Side chains at the interface of a minibinder and AseR

The target is the HTH-type transcriptional repressor AseR from Bacillales.

Target sequence: MEKTIIGLEQAAQTLKLLGDKTRLTILGLVKNGECCVCEFVEVLQMSQPSVSQHLRKLRDAGLVKEQRRGQWIFYSLNTAHETYPIIRQVLDQIPGQQKKLKALAEAGLRIQCD

Starting minibinder sequence: SESARERRRELLGAFRALMRRLEREAATGRRATSEEAEAAMRRVNRILDQLSPELSDEELQELVATAYRAVRDL

Co-folded model of the target and the binder:
């Protein structure tokens, strides 16, 4: 098992990113899977530019990965990133967000690329 | 390349026609079932999948957002 220790400056920067309710919600939505931008927009009830700005901050810091599949762009946690253990510990201590995705699926609005 | 531009123009026209159709359906005031929303999304996906090789990620995301809202509003 590899030990992952990050420096204090990186840890502080990561925690500052997590100190935002919207970004915590985004991370909770992708805790166990992936979402596209449109799903974030619908769940968060925010403008697409605002959602995209949050996603860019998370992606640029390496906390999430972006992948284009067909016409959809999906986001997921970057589990290989050195900050992932901190992210996971935080997400395990806050309410899950998966029920919001279930509501989208029940409305026929959940995007799945099978 | 001239053939590719013509195909792109035709696909964009089809996309816009589908958006107008969905808007008219939404204006009827009857709320779509989840099955109807899924079917509308499948029609959207068919056109956008054909457009995706012809568009940048940014251009495609704009069309995807437009289509998602149109289906949501059904």
């Amino acid at each position: 098992m590899e030990k992952t220790i990050i420096g204090l400056e990186q840890a502080a920067q990561t925690l500052k990113l997590l100190g935002d309710k919207t970004r915590l919600t985004i991370l909770g939505l992708v805790k166990n899977g992936e979402c596209c931008v449109c799903e974030f927009v619908e769940v968060l009830q925010m403008s697409q530019p605002s959602v995209s700005q949050h996603l860019r901050k998370l992606r640029d810091a390496g906390l999430v990965k972006e992948q284009r599949r067909g016409q959809w762009i999906f986001y997921s946690l970057n589990t290989a990133h050195e900050t992932y253990p901190i992210i996971r510990q935080v997400l395990d201590q806050i309410p899950g967000q998966q029920k919001k995705l279930k509501a989208l699926a029940e409305a026929g609005l959940r995007i799945q690329c099978d | 390349s001239e053939s590719a531009r013509e195909r792109r123009r035709e696909l964009l026209g089809a996309f816009r026609a589908l958006m107008r159709r969905l808007e008219r359906e939404a204006a009827t005031g009857r709320r779509a079932t989840s099955e109807e929303a899924e079917a509308a999304m499948r029609r959207v996906n068919r056109i956008l999948d054909q457009l995706s090789p012809e568009l940048s990620d940014e251009e495609l995301q704009e069309l995807v957002a437009t289509a998602y809202r149109a289906v949501r509003d059904l």

All structures and outcomes here are computed predictions, and none has been tested by experiment.

What does Ser34Tyr, in the binder's second helix, do to the starting design? It is predicted to diminish binding sharply. The small serine rests against the target's Ala107, and with tyrosine there the binder has no reliable placement. A bulky ring may be too much for this spot, and the starting design stays.

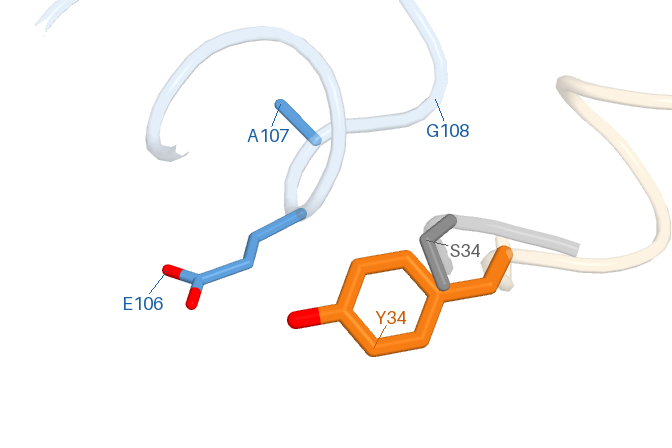
Ser34Tyr is overlaid on the earlier pose, with the old side chain in gray, the new one in orange and target residues Glu106, Ala107 and Gly108 in blue. In every panel, a dashed line is a polar contact in that particular model; the text follows the consensus of the predictions, so the two can differ.

How does the binder fare with Ser34Thr + Met41Ile + Val64Tyr? The combination is computed to be unfavorable. In the starting binder, Ser34 meets the target's Ala107, Met41 lies against its Trp72 and Ile111, and Val64, on the third helix, touches its Gln71 and Trp72. The variant's pose is uncertain. Reshaping two side chains around the same tryptophan could spoil the fit, but no single substitution can be blamed.

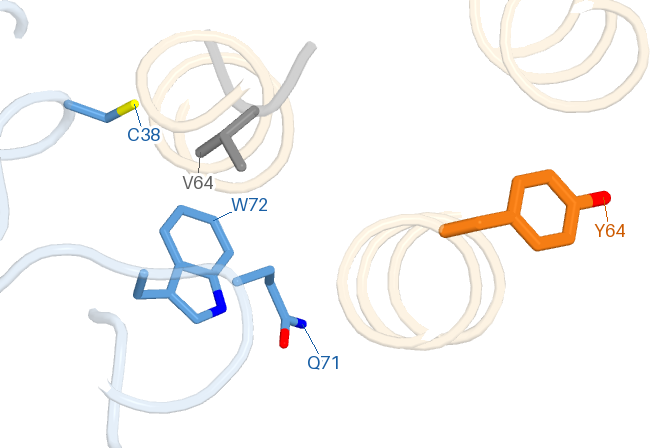
Val64Tyr is overlaid on the earlier pose beside target Cys38, Gln71 and Trp72.

What happens with Val71Arg in the binder's third helix? This variant is inferior by the score. Valine makes a nonpolar contact with the target's Leu109, and a long, charged arginine is plausibly a poorer partner for leucine. There is no dependable pose to confirm this.

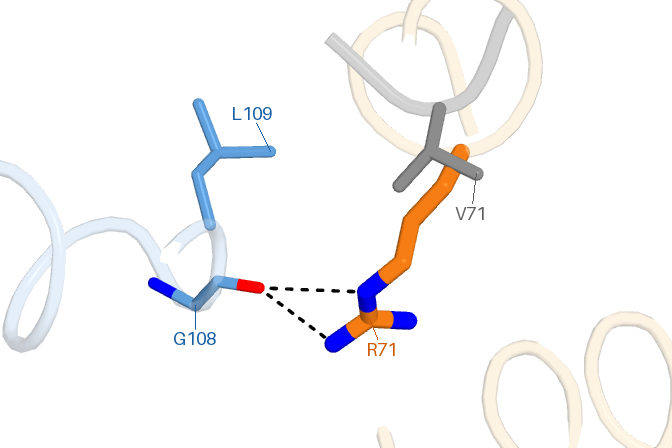
Val71Arg is shown with target Gly108 and Leu109.

What comes of Glu38Tyr + Gln61Ser + Tyr68Gln? Together they are predicted to destabilize the complex severely, leaving its arrangement unclear. Beforehand, binder Glu38 sits against target Gly108, and binder Gln61 only grazes the target. Binder Tyr68 nestles among the target's Cys38, Trp72, Leu109 and Ile111 and hydrogen bonds to the Leu109 backbone. Losing that ring is the likeliest cause, although this trial does not isolate it.

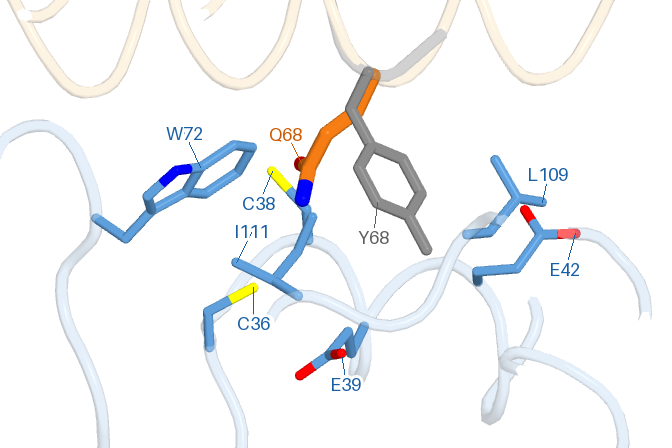
Tyr68Gln is overlaid on the earlier pose among target Cys36, Cys38, Glu39, Glu42, Trp72, Leu109 and Ile111.

How does Glu38Thr + Asn45Tyr, both in the second helix, affect the design? The pair is predicted to be damaging. Besides altering the contact with target Gly108, it removes binder Asn45, which hydrogen bonds to the target's Gln71 and Trp72. Tyrosine probably cannot reproduce the geometry of that compact amide, though the variant is placed too uncertainly to tell.

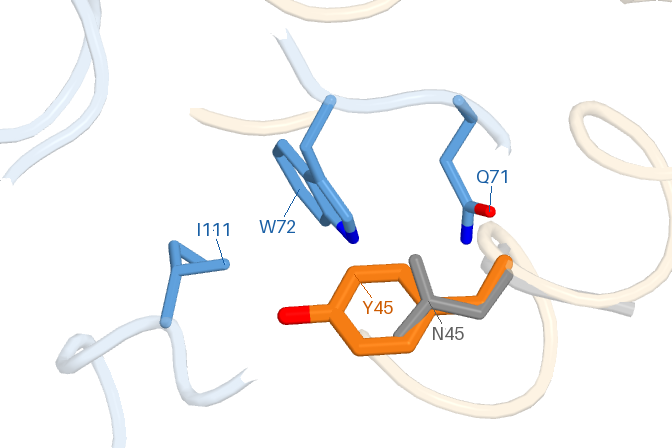
Asn45Tyr appears with target Gln71, Trp72 and Ile111.

What about Glu38Arg + Ala65His? This pair is predicted to boost binding. The binder's Arg38 lies against target Gly108, as the glutamate does. On the third helix, Ala65 scarcely reaches the target's Cys38 and Gln48, whereas histidine contacts both, adds target Val37 and hydrogen bonds to Gln48. Filling that space is a plausible source of the gain, though the arginine may contribute. Both substitutions are carried forward in the best design so far.

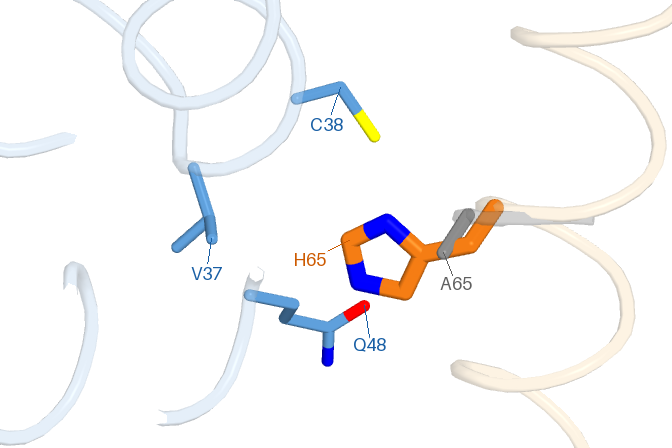
Ala65His is shown with target Val37, Cys38 and Gln48.

How does that design respond to Asp49Pro + Gln61Ala + Tyr68Leu? The result is far inferior by the score, with no trustworthy pose. Binder Asp49 hardly touches target Gln71, but proline could distort the second helix. Binder Gln61 now hydrogen bonds to the target's Gln71 backbone and lies against its Ile73, and alanine cannot supply that side-chain bond. Leucine lacks both the ring and the hydroxyl of binder Tyr68. Any of these could matter.

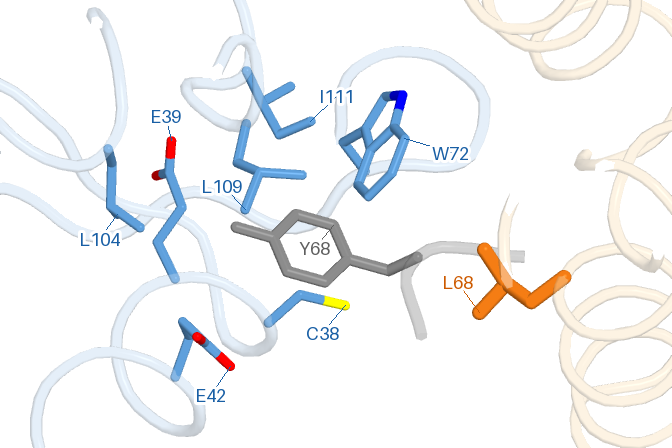
Tyr68Leu is overlaid on the earlier pose among target Cys38, Glu39, Glu42, Trp72, Leu104, Leu109 and Ile111.

What follows from Ala37Lys + Leu48Glu + Leu60Met? The set is computed to be highly unfavorable. In the best design so far, binder Ala37 sits against target Gly108, while binder Leu48 and Leu60 meet target Gln71 from separate helices. Putting charges in place of two nonpolar side chains may disrupt this packing, but the new contacts cannot be read with confidence.

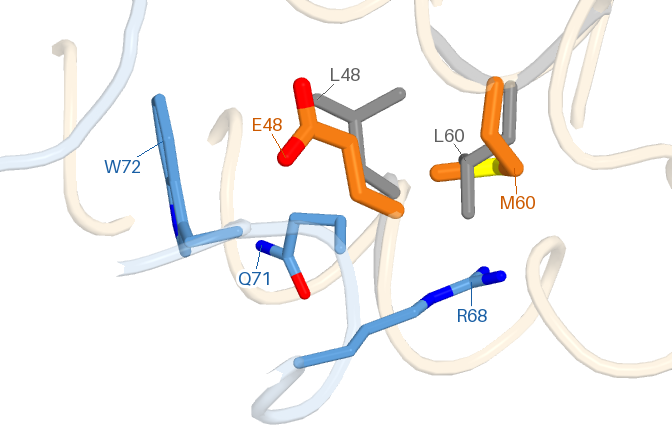
Leu60Met and Leu48Glu are overlaid on the earlier pose near target Arg68, Gln71 and Trp72.

What does Met41Phe do in the second helix? It is predicted to stabilize the complex. Phenylalanine keeps methionine's contacts with the target's Trp72 and Ile111 and also reaches its Leu109, suggesting that a broad, rigid ring suits this hydrophobic patch. The gain comes even though binder Asn45 stops packing against Trp72 and binder Val71 loses touch with Leu109. Phe41 joins the best design so far.

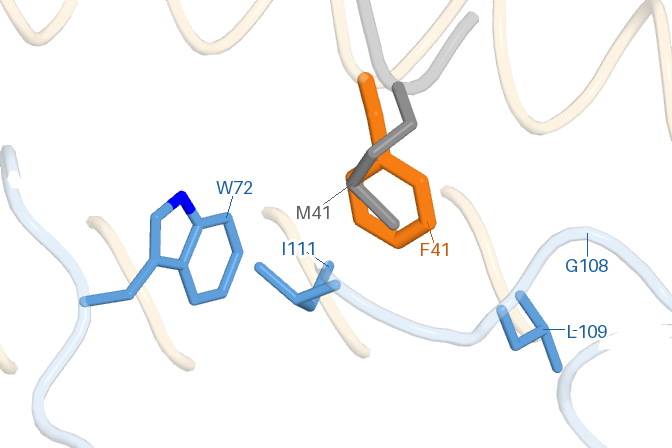
Met41Phe appears with target Trp72, Gly108, Leu109 and Ile111.

How does Ser34Ala + Asp49Glu + Asp57Glu compare? It is superior by the score, and all three substitutions are kept. Binder position 34 still rests on target Ala107, position 49 still only brushes target Gln71, and position 57, on the third helix, retains its salt bridge to target Arg68. These unchanged contacts do not explain the improvement.

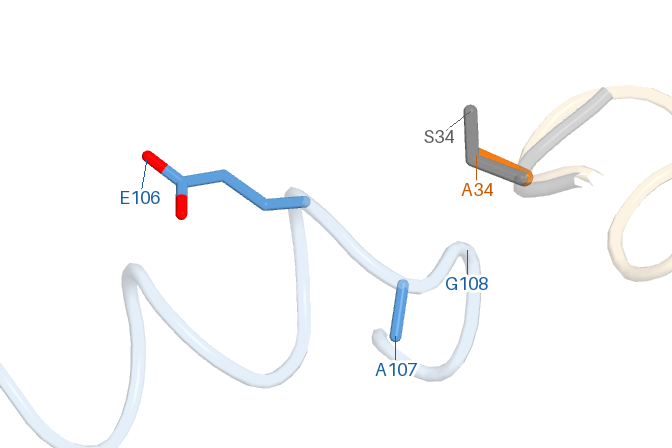
Ser34Ala is shown with target Glu106, Ala107 and Gly108.

What is the effect of Ala37Thr + Leu60Lys + Val64Glu? They are predicted to diminish binding greatly. Binder Thr37 touches target Leu109 as well as Gly108. Lys60 and Glu64 both give up packing against target Gln71: the glutamate stays on target Trp72 and forms a salt bridge with target Arg68, while the lysine brings a like charge close to that arginine. Binder Glu49 gains contacts with Gln71, but hydrogen bonds from binder Ser52 to Arg68 and from binder Gln61 to the Gln71 backbone disappear. Repulsion and lost contacts may outweigh the new salt bridge.

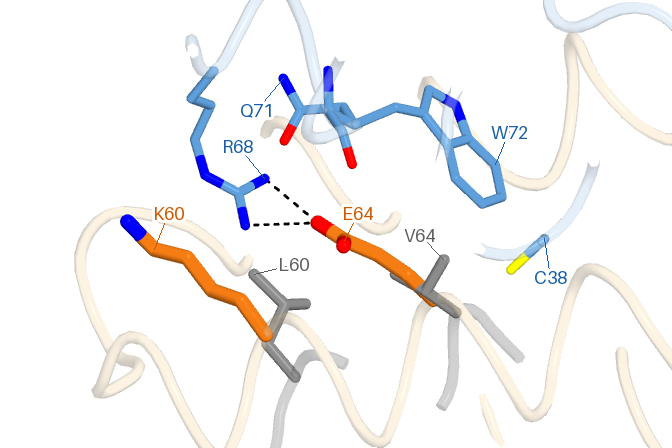
Val64Glu and Leu60Lys appear with target Cys38, Arg68, Gln71 and Trp72.

Where does Phe41Asn + Asn45Phe, an exchange across one helical turn, leave the design? It is predicted to be very damaging, and no convincing pose emerges. Before the exchange, the binder's ring faces the target's Trp72, Leu109 and Ile111, and its amide hydrogen bonds to target Gln71 and Trp72. The composition is identical afterward, but each group presumably faces less suitable partners.

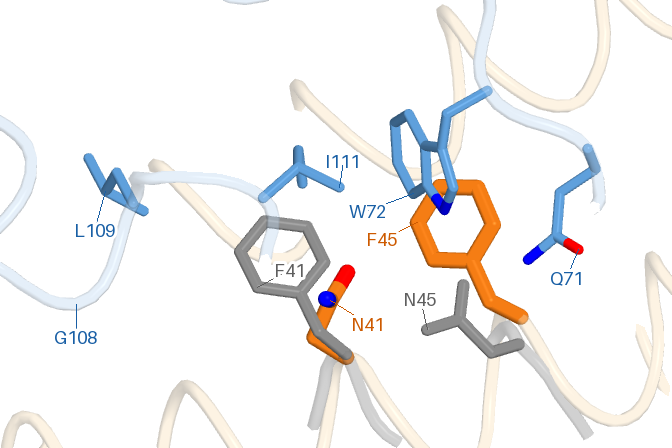
Phe41Asn and Asn45Phe are overlaid on the earlier pose beside target Gln71, Trp72, Gly108, Leu109 and Ile111.

What does Val64Gly do on its own? It is predicted to destabilize the complex markedly. Valine fits against the target's Gln71 and Trp72, whereas glycine barely reaches Trp72. Binder Phe41 also loses its contact with that tryptophan, and binder Gln61 loses its hydrogen bond to the Gln71 backbone. The valine seems to support its neighbors, and glycine may also loosen the third helix.

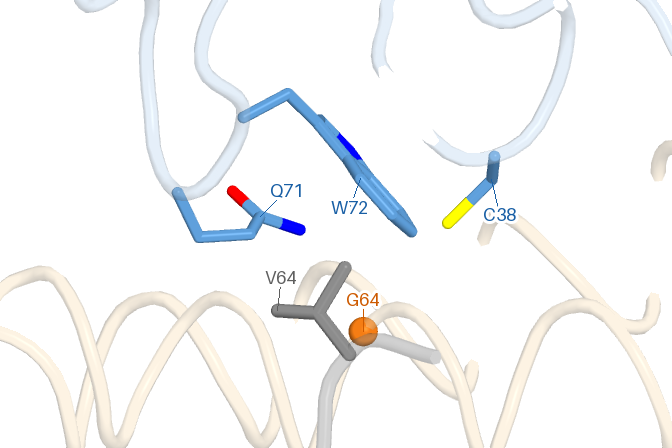
Val64Gly is shown with target Cys38, Gln71 and Trp72.

How does Arg38Tyr + Tyr68Leu turn out? The pair is computed to be strongly unfavorable, with the binder's placement unresolved. By now binder Arg38 only skims the target's Ala105, Gly108 and Gln112, while binder Tyr68 retains its extensive packing and its bond to the target's Leu109 backbone. Suspicion therefore falls mainly on Tyr68Leu, although a ring at position 38 could also interfere.

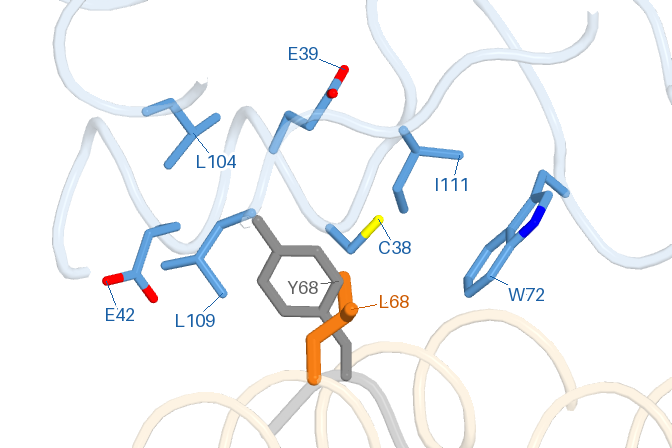
Tyr68Leu appears among target Cys38, Glu39, Glu42, Trp72, Leu104, Leu109 and Ile111.

What if the third helix carries Val64His + Tyr68Val? Binding is predicted to diminish steeply. Both original residues lie against the target's Trp72. One becomes larger and more polar, and the other shrinks and loses its hydroxyl, which probably spoils the surface that receives the tryptophan. The modelled pose is too doubtful to say more.

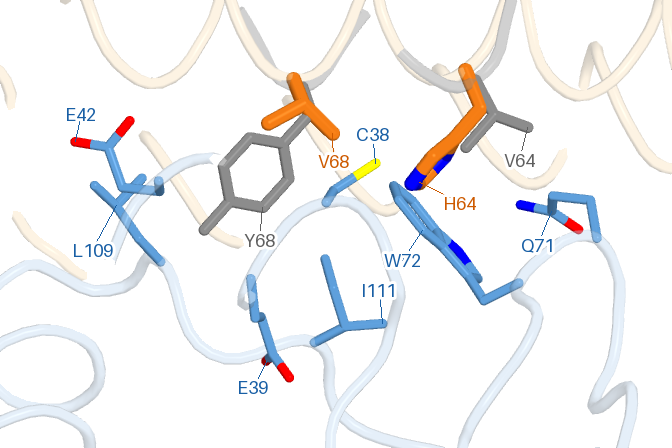
Tyr68Val and Val64His are overlaid on the earlier pose with target Cys38, Glu39, Glu42, Gln71, Trp72, Leu109 and Ile111.

How does Leu48His in the second helix fare? It is inferior by the score. Histidine rests against the target's Gln71 just as leucine does, so the contacts offer no clear explanation. Leucine's shape or its greater tendency to form a helix may matter.

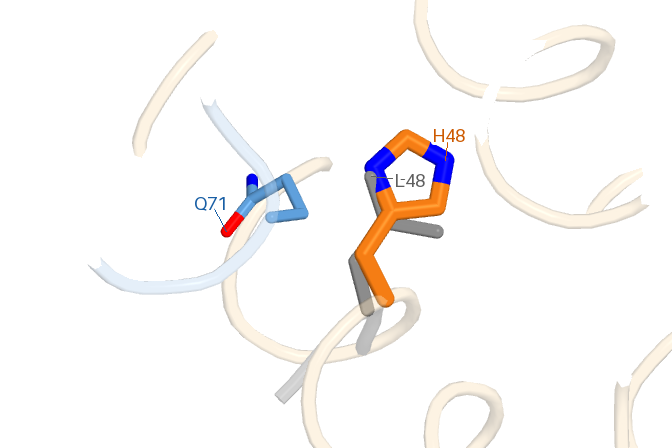
Leu48His is shown beside target Gln71.

What results from Val64Leu? It is predicted to be tolerated, with essentially no change in standing. Leucine preserves the contacts with the target's Gln71 and Trp72, suggesting room for a slightly larger aliphatic group. However, binder Ser52 loses its hydrogen bond to target Arg68, and binder Gln61 loses its contacts with target Gln71 and Ile73. The best design so far keeps valine.

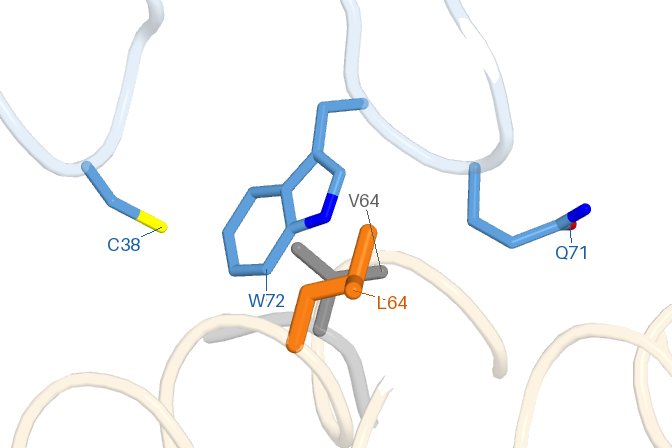
Val64Leu appears with target Cys38, Gln71 and Trp72.

What does Asn45Ile + Glu57Tyr + Tyr68Val bring? The combination is predicted to be highly damaging, and the binder shifts on the target. Ile45 trades hydrogen bonds for packing against target Trp72 and Ile111. Tyr57 meets target Val37 and Ile73 in place of the salt bridge to Arg68, and Val68 reaches only target Glu42 and Leu109. Binder Glu49 and Ser52 pick up contacts with target Trp72 and Gln71, but binder Ala34, Ala37 and Phe41 lose theirs with target Ala107, Gly108 and Trp72, respectively. The new contacts apparently cannot make up for the old ones.

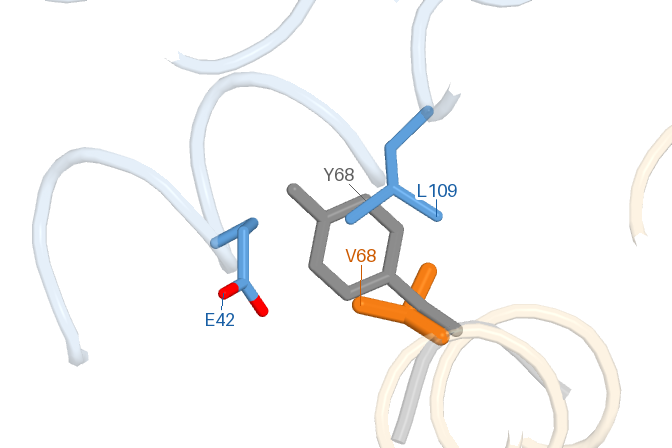
Tyr68Val is shown with target Glu42 and Leu109, with the earlier binder overlaid on the new pose.

The best design overall carries Ser34Ala + Glu38Arg + Met41Phe + Asp49Glu + Asp57Glu + Ala65His. It is far superior to the start by the score, and its interface is predicted with confidence.

Final sequence: SESARERRRELLGAFRALMRRLEREAATGRRATAEEARAAFRRVNRILEQLSPELSEEELQELVHTAYRAVRDL

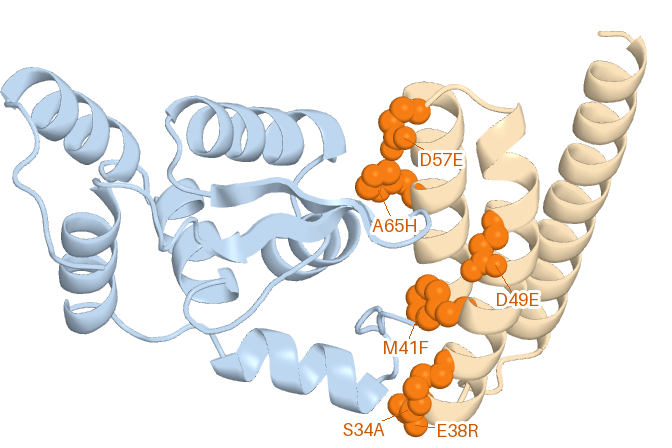
The whole final complex shows the target in pale blue and the binder in pale orange, with side chains that differ from the start as orange spheres.

The predictions favor a binder whose second and third helices cover the target's Trp72, Leu109 and Ile111 with hydrophobic side chains. On the binder, that means phenylalanine at 41 and valine or leucine at 64, both supported by single substitutions. Tyrosine at 68 adds broad packing and a hydrogen bond to the target backbone. Every variant lacking it fares far worse, although each also carries other changes.

Around this core, the favored binder has Asn45 and Gln61 hydrogen bonding to target Gln71, with Leu48 and Leu60 packed alongside. Its His65 reaches target Gln48, its Ser52 and acidic residue 57 engage target Arg68, and its Arg72 pairs with target Glu42. Small residues at binder positions 34 and 37 appear to suit the target's Ala107 and Gly108.

The predictions argue against tyrosine at binder position 34, histidine at 48, glycine at 64 and arginine at 71. Less directly, from combined substitutions, they also discourage hydrophobic or aromatic replacements for Asn45, proline within the second helix, and charges at 37, 48, 60 or 64.